Client: The target is the potassium binding protein Kbp. The site mixes tyrosines and aliphatic side chains with aspartates and lysines. How does an antibody cover the greasy parts without stranding the charges?

Consultant: It has to fit nonpolar surfaces closely while leaving charged groups a partner or access to water. All the structures and binding effects here are computed, not measured, and may be mistaken.

Client: Here are the sequences, numbered sequentially along each chain rather than by an antibody scheme.

Target: MGLFDFVKDAGEKILDAFAGNAHAQGTAIEDSLKKQGIPGADKVKVEVNGDKAVVTGEGLTQEEKEKILVAAGNIKGISSVDDKVVTDAPAANESDYYTVKSGDTLSAISKSVYGDANQYNKIFEANKPMLSHPDKIYPGQKLRIPQ

Starting antibody Fv: VH: EVQLVESGGGLIQPGGSLRLSCVVSGFTISNYAMSWIRQAPGKGLEWVSVISVSGSTDYADSVKGRFTISRDSSQNTLYLQMNSLRAEDTAVYYCARLWGSKGAWGQGTLVTVSS VL: DIQMTQSPSPLSASVGDRVTITCQASQDILGFLNWYQQKPGKAPKLLIHDADVLQAGVPSRFSGSGSGTDFTFTISSLQPEDIATYYCQQRYDYPFTFGGGTKVEIK

This is the structural model for those sequences.
Amino acid sequence: MGLFDFVKDAGEKILDAFAGNAHAQGTAIEDSLKKQGIPGADKVKVEVNGDKAVVTGEGLTQEEKEKILVAAGNIKGISSVDDKVVTDAPAANESDYYTVKSGDTLSAISKSVYGDANQYNKIFEANKPMLSHPDKIYPGQKLRIPQ
Amino acid sequence: EVQLVESGGGLIQPGGSLRLSCVVSGFTISNYAMSWIRQAPGKGLEWVSVISVSGSTDYADSVKGRFTISRDSSQNTLYLQMNSLRAEDTAVYYCARLWGSKGAWGQGTLVTVSS
Amino acid sequence: DIQMTQSPSPLSASVGDRVTITCQASQDILGFLNWYQQKPGKAPKLLIHDADVLQAGVPSRFSGSGSGTDFTFTISSLQPEDIATYYCQQRYDYPFTFGGGTKVEIK
Repeated sequence: MGLFDFVKDAGEKILDAFAGNAHAQGTAIEDSLKKQGIPGADKVKVEVNGDKAVVTGEGLTQEEKEKILVAAGNIKGISSVDDKVVTDAPAANESDYYTVKSGDTLSAISKSVYGDANQYNKIFEANKPMLSHPDKIYPGQKLRIPQ
Repeated sequence: EVQLVESGGGLIQPGGSLRLSCVVSGFTISNYAMSWIRQAPGKGLEWVSVISVSGSTDYADSVKGRFTISRDSSQNTLYLQMNSLRAEDTAVYYCARLWGSKGAWGQGTLVTVSS
Repeated sequence: DIQMTQSPSPLSASVGDRVTITCQASQDILGFLNWYQQKPGKAPKLLIHDADVLQAGVPSRFSGSGSGTDFTFTISSLQPEDIATYYCQQRYDYPFTFGGGTKVEIK
């Protein structure tokens, strides 16, 4: 729970078409989450206030919440996400997070966190379906790093 | 609360052996790469060894063949077996998780190798 | 092995000064670099991870920057409690080597 920071100029360009319309921008993020197939996307509402996304919802697992918050924050134009999502159980097994830098691969990140580059699929699965492929990460993208 | 507590240090003659232990609470050590780092008196920090999540290990050249890192997941404890000890192995030994925002160190245990 | 060259080796400054410490890697380490503060008799304390990310609870006067081979650690306004030795460490490839350290003293 709390405020998550994101790189504003990185990510999918869906908000530009709705510049000046906070409600439409919130709806665009919601629609993007559903189109990506993010689990629990139908249980959340997103409100955009400037470059901040406020995410509310209930009846989600911790993993569903984390995937939603990360996917919403990785939308271009969002610099922070305010987590107002209520989960069914107390927060347990919370992920760490990592912001991709130029030249990174999931294998390099895996080596850094787990000591083994071959554990990259663990990171991929923690960020699926936002990530469609292990090689499709970009500078400024925030990723979940699971235990 | 994350806590790492090293023990097993002491005074030993050159050629001797010691086994260091690091008891961890607040996280499961098998979920992270875990390292030993040492610091000789008045000197800088030197990375010694790692055990990965998969259990593979690596060592600094200065200790290869003499030191063995291991862990016991049921006791959440990291070990460093130190054999054929030399004067230059004299240091405070720290166990650590070196991953990003989750970085955490113990308070260290002193190993003195002296005649 | 990746060598980490840290400078200056000792550093004296006055309270309120801007302090800059640099760390240079012998090869590209991307952004996998940590900065630590160590006071005498204590374990190192992580201040900055991944080159520029401040640990929770660390005062905002501390900052880091850089990528690739050249990294900078800055204390914007030195305080008396910042007397310590500071280390960089690369986390790109094993062994995860450290810089030689910079002892910061108050004039």

The first candidate is heavy K102→L, in CDR-H3. What happens?

Consultant: It is expected to hurt. The lysine lies against target D96, whereas leucine finds no steady contact and the antibody sits differently. Losing a positive charge beside that aspartate may be the cost. The start remains the running best.

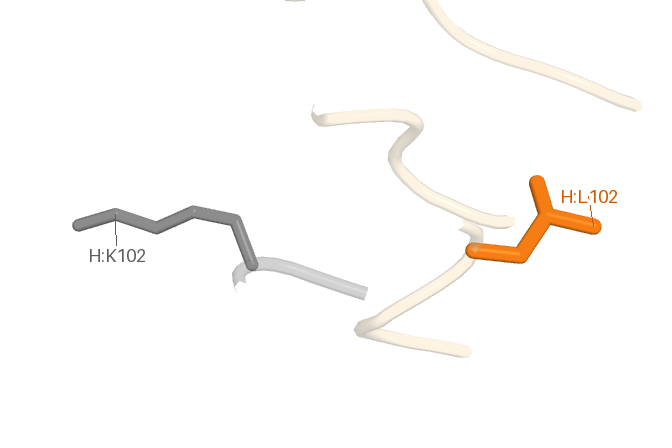
Heavy K102→L, with the old binder laid onto the new pose and no target residue near enough to draw; close-ups show old side chains in gray, new ones in orange and target residues in blue. Throughout, dashed lines are the polar contacts of just the one model drawn; the text counts only contacts that most of the models share.

Client: And light D93→S, in CDR-L3?

Consultant: A large predicted loss. The aspartate forms a salt bridge with target K111; with serine, the model cannot place the antibody reliably. That suggests the charge pair helps anchor the complex, so D93 stays.

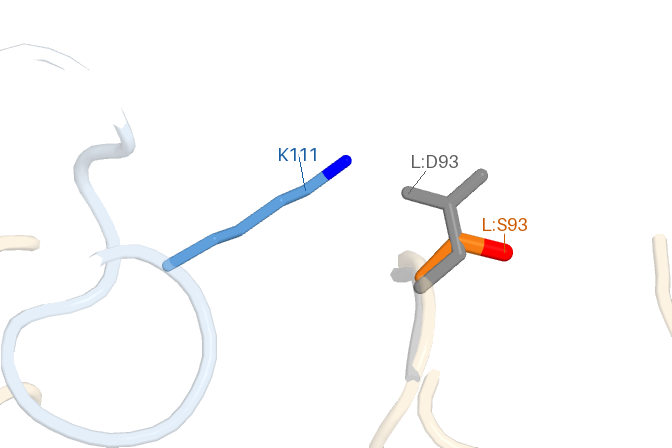
Light D93→S, shown with target K111.

Client: What about heavy G100→L, in CDR-H3?

Consultant: This candidate is far more likely to bind, by the model. Glycine makes no lasting contact, while leucine reaches target D96, V113 and I145, probably covering nonpolar surface that was left open. Its neighbours adjust: heavy W99 trades target Y98 for P146, heavy Y32 replaces N31 at target Q147, and target D96 gains a backbone hydrogen bond with heavy S101 while losing heavy K102. This becomes the running best.

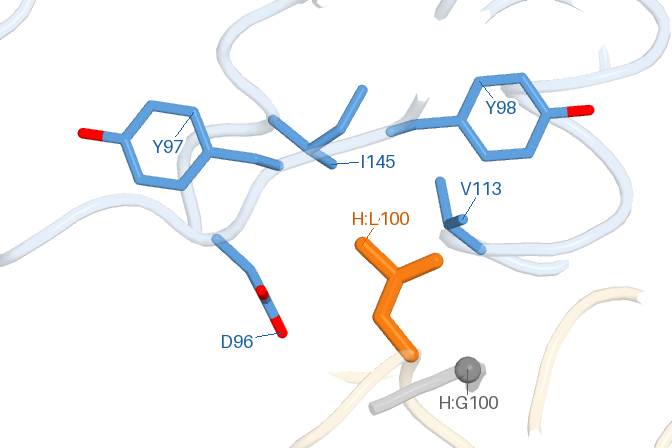
Heavy G100→L, shown with target D96, Y97, Y98, V113 and I145.

Client: How does light R91→N, in CDR-L3, compare with that?

Consultant: The mutation is expected to hurt. Both residues hydrogen-bond to target S112 through their own backbone, but arginine also bonds to the serine's backbone, and asparagine bonds to its side chain instead. Arginine's longer reach may suit the geometry better, and it is kept.

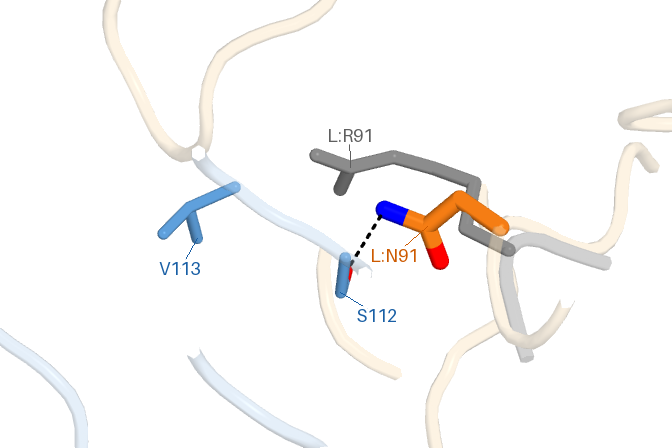
Light R91→N, shown with target S112 and V113.

Client: Suppose heavy W99→F, in CDR-H3.

Consultant: That is a predicted gain. Phenylalanine keeps tryptophan's contacts with target D96, V113, Y114 and I145. It gives up P146, Q147 and a hydrogen bond to D96, and the heavy S101 bond to D96 goes too. Lost contacts hardly explain a gain, though the smaller ring may fit more comfortably. F99 joins the running best.

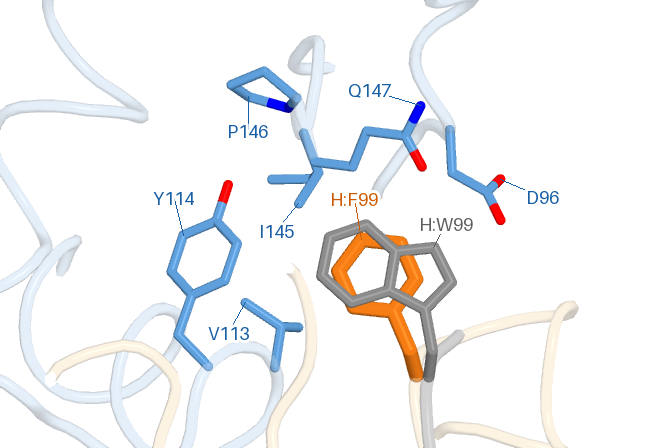
Heavy W99→F, shown with target D96, V113, Y114, I145, P146 and Q147.

Client: What does light L30→V do in CDR-L1?

Consultant: It makes no appreciable predicted difference. Leucine touches target G103, and valine touches both G103 and D104. This loop contact seems to accept either side chain, and the running best keeps leucine.

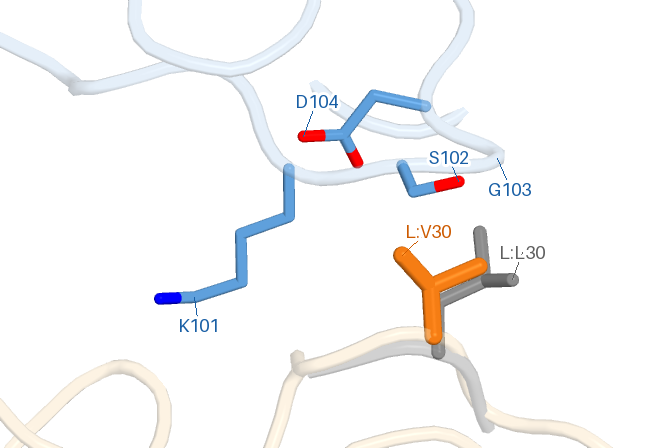
Light L30→V, shown with target K101, S102, G103 and D104.

Client: Take heavy F99→I together with light D52→E, in CDR-L2.

Consultant: The pair is expected to hurt badly. Isoleucine holds only target V113, letting go of D96, Y114 and I145, while glutamate preserves the salt bridge to target K101. New hydrogen bonds from heavy S101 and K102 to target D96 and E94 do not compensate. The missing ring is the likelier cause, but neither mutation is isolated. Both are dropped.

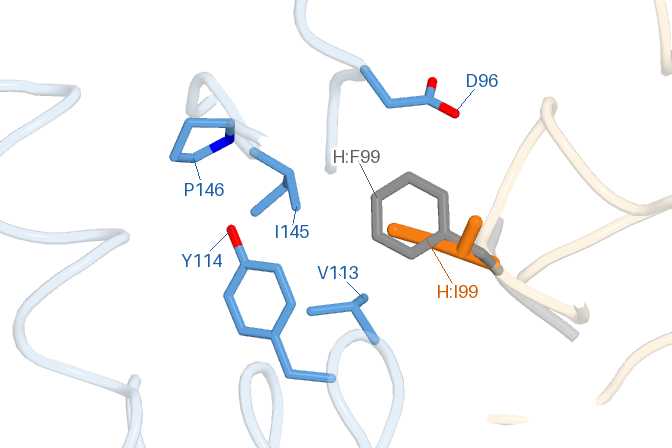
Heavy F99→I, shown with target D96, V113, Y114, I145 and P146.

Client: And light F32→I, in CDR-L1?

Consultant: By the model, it is much less likely to bind. Phenylalanine nestles against target Y98, A108, I109 and S112; isoleucine merely grazes Y98, D104 and S112. The light chain also loses its L30 contact, its D52 salt bridge and the R91 bond to the target S112 backbone, though CDR-H3 gains hydrogen bonds. The ring apparently seats this whole side, so it stays.

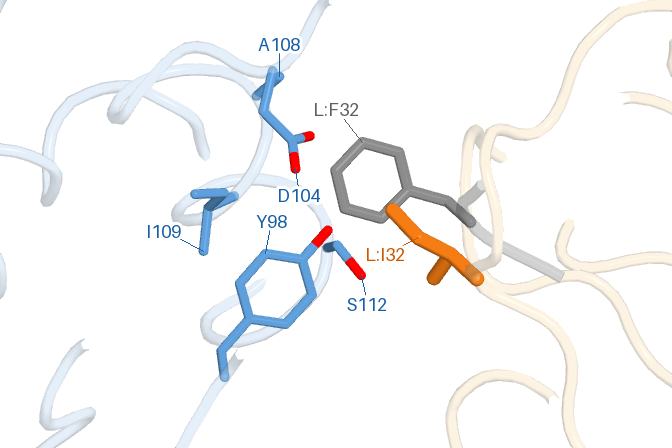
Light F32→I, shown with target Y98, D104, A108, I109 and S112.

Client: What of heavy A33→N, in CDR-H1, with heavy L100→E?

Consultant: Together they bring a large predicted loss. Alanine rests on target Y114 and leucine on D96, V113 and I145, but the candidate has no dependable placement. Glutamate would put a negative charge near D96 and nonpolar surface, and asparagine might crowd Y114. Either could be responsible, and neither is kept.

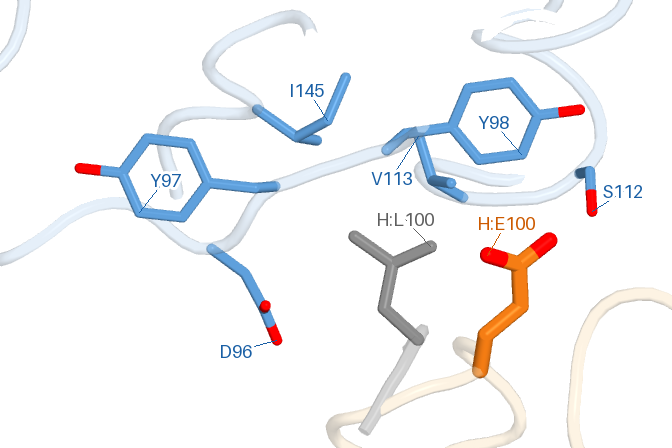
Heavy L100→E, with the variant laid onto the earlier design's pose beside target D96, Y97, Y98, S112, V113 and I145.

Client: How about heavy F99→Y?

Consultant: The added hydroxyl is expected to hurt greatly. Tyrosine hydrogen-bonds to target D96 and Q147 and still meets V113 and I145, but loses Y114. Perhaps satisfying the hydroxyl pulls the ring out of position. As with tryptophan, extra hydrogen bonding does not beat phenylalanine, which remains.

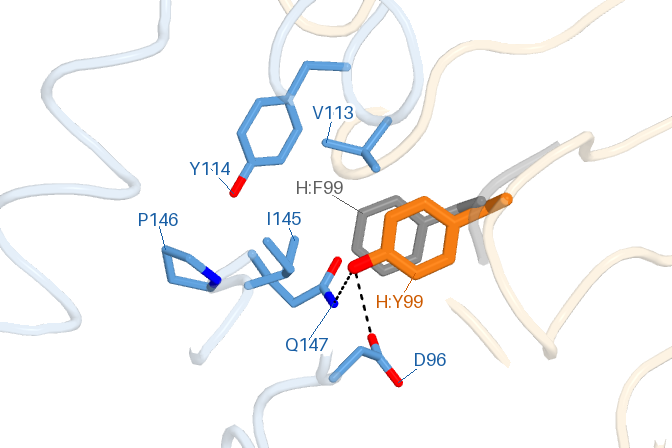
Heavy F99→Y, shown with target D96, V113, Y114, I145, P146 and Q147.

Client: And light F32→L?

Consultant: The predicted loss is large. Leucine keeps target Y98 and S112 but misses A108 and I109. Despite small additions elsewhere, light R91 and Y94 lose their bonds to the target backbone, and Y94 leaves target K111. Together with isoleucine, this suggests that greasiness is not enough without the ring's breadth. F32 is retained.

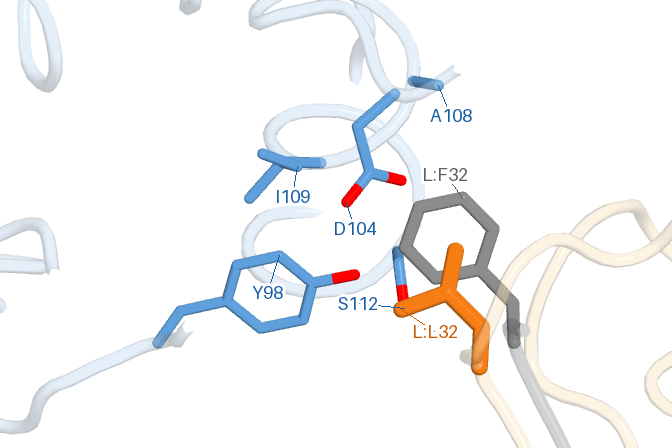
Light F32→L, shown with target Y98, D104, A108, I109 and S112.

Client: What happens with heavy V53→Q, in CDR-H2?

Consultant: Predicted binding is essentially unchanged. Both residues lean on target Y114 and share a backbone-to-backbone hydrogen bond with it. Glutamine adds a bond to target K122, which may only replace bonds to water. The running best keeps valine.

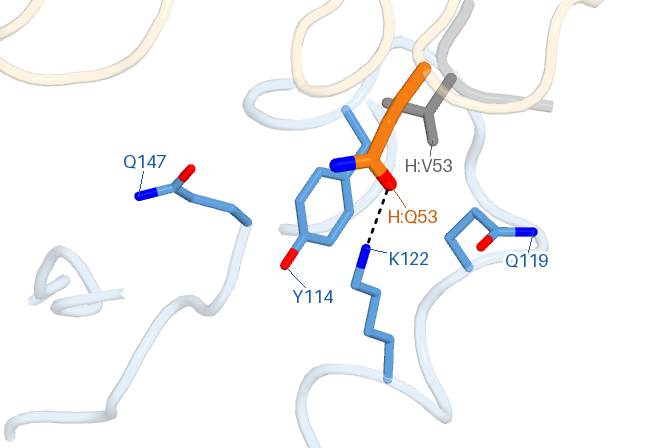
Heavy V53→Q, shown with target Y114, Q119, K122 and Q147.

Client: Consider heavy L100→Y.

Consultant: That leaves the antibody far less likely to bind, by the model. Leucine fits against target D96, V113 and I145, whereas tyrosine yields no trustworthy complex. The space may be too tight for a long, rigid side chain, so leucine stays.

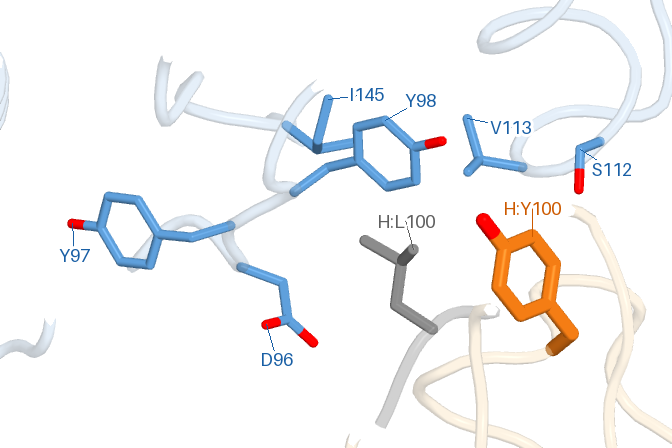
Heavy L100→Y, with the variant laid onto the earlier design's pose beside target D96, Y97, Y98, S112, V113 and I145.

Client: And heavy D58→Y, in CDR-H2, with heavy L98→Q, in CDR-H3?

Consultant: The combination is expected to help. Aspartate has no consistent contact, while tyrosine hydrogen-bonds to target D116, as heavy S52 now does too. Heavy position 98 only brushes target S112 either way, and light R91 loses the bond from its own backbone to S112. Replacing an acid with a donor near D116 is a plausible explanation, but the mutations cannot be credited separately. Both enter the running best.

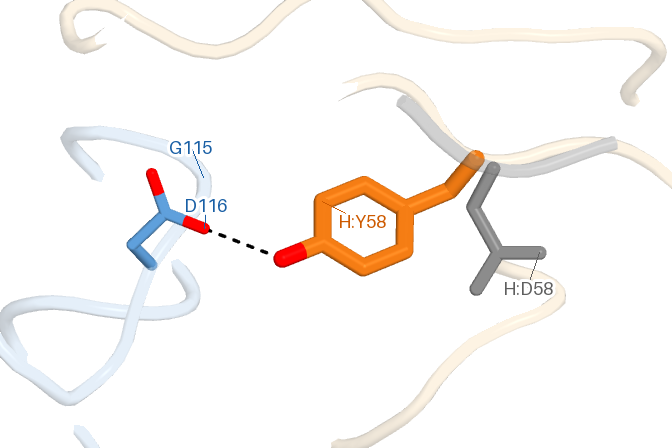
Heavy D58→Y, shown with target G115 and D116.

Client: Which design is best overall?

Consultant: This last candidate, carrying heavy D58→Y, L98→Q, W99→F and G100→L. It is a large predicted gain over the start, with a confidently modelled interface.

Final antibody Fv: VH: EVQLVESGGGLIQPGGSLRLSCVVSGFTISNYAMSWIRQAPGKGLEWVSVISVSGSTYYADSVKGRFTISRDSSQNTLYLQMNSLRAEDTAVYYCARQFLSKGAWGQGTLVTVSS VL: DIQMTQSPSPLSASVGDRVTITCQASQDILGFLNWYQQKPGKAPKLLIHDADVLQAGVPSRFSGSGSGTDFTFTISSLQPEDIATYYCQQRYDYPFTFGGGTKVEIK

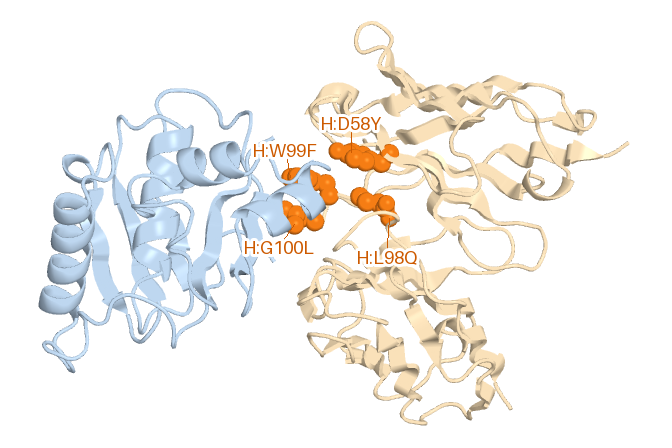
The whole final complex, with the target in pale blue, the binder in pale orange and side chains that differ from the start as orange spheres.

Client: So what does this target want from a binder?

Consultant: The predictions favor closely fitted hydrophobes: phenylalanine at heavy 99 and leucine at heavy 100 over target V113 and I145, and phenylalanine at light 32 against target Y98, A108 and I109.

Around them, they favor complementary charges, with light D93 at target K111 and heavy K102 at target D96. The pairing of light D52 with target K101 also persists. Light R91 bonds to the target S112 backbone, and hydroxyls at heavy 52, 54 and 58 partner target D116. Light 30 and heavy 53 tolerate the alternatives tried.

They disfavor removing the charges at light 93 or heavy 102, shortening light R91 to asparagine, replacing the light 32 ring with an aliphatic chain, and putting tyrosine at heavy 99 or 100. Isoleucine at heavy 99 and glutamate at heavy 100 are suspect too, though each appears only alongside another mutation.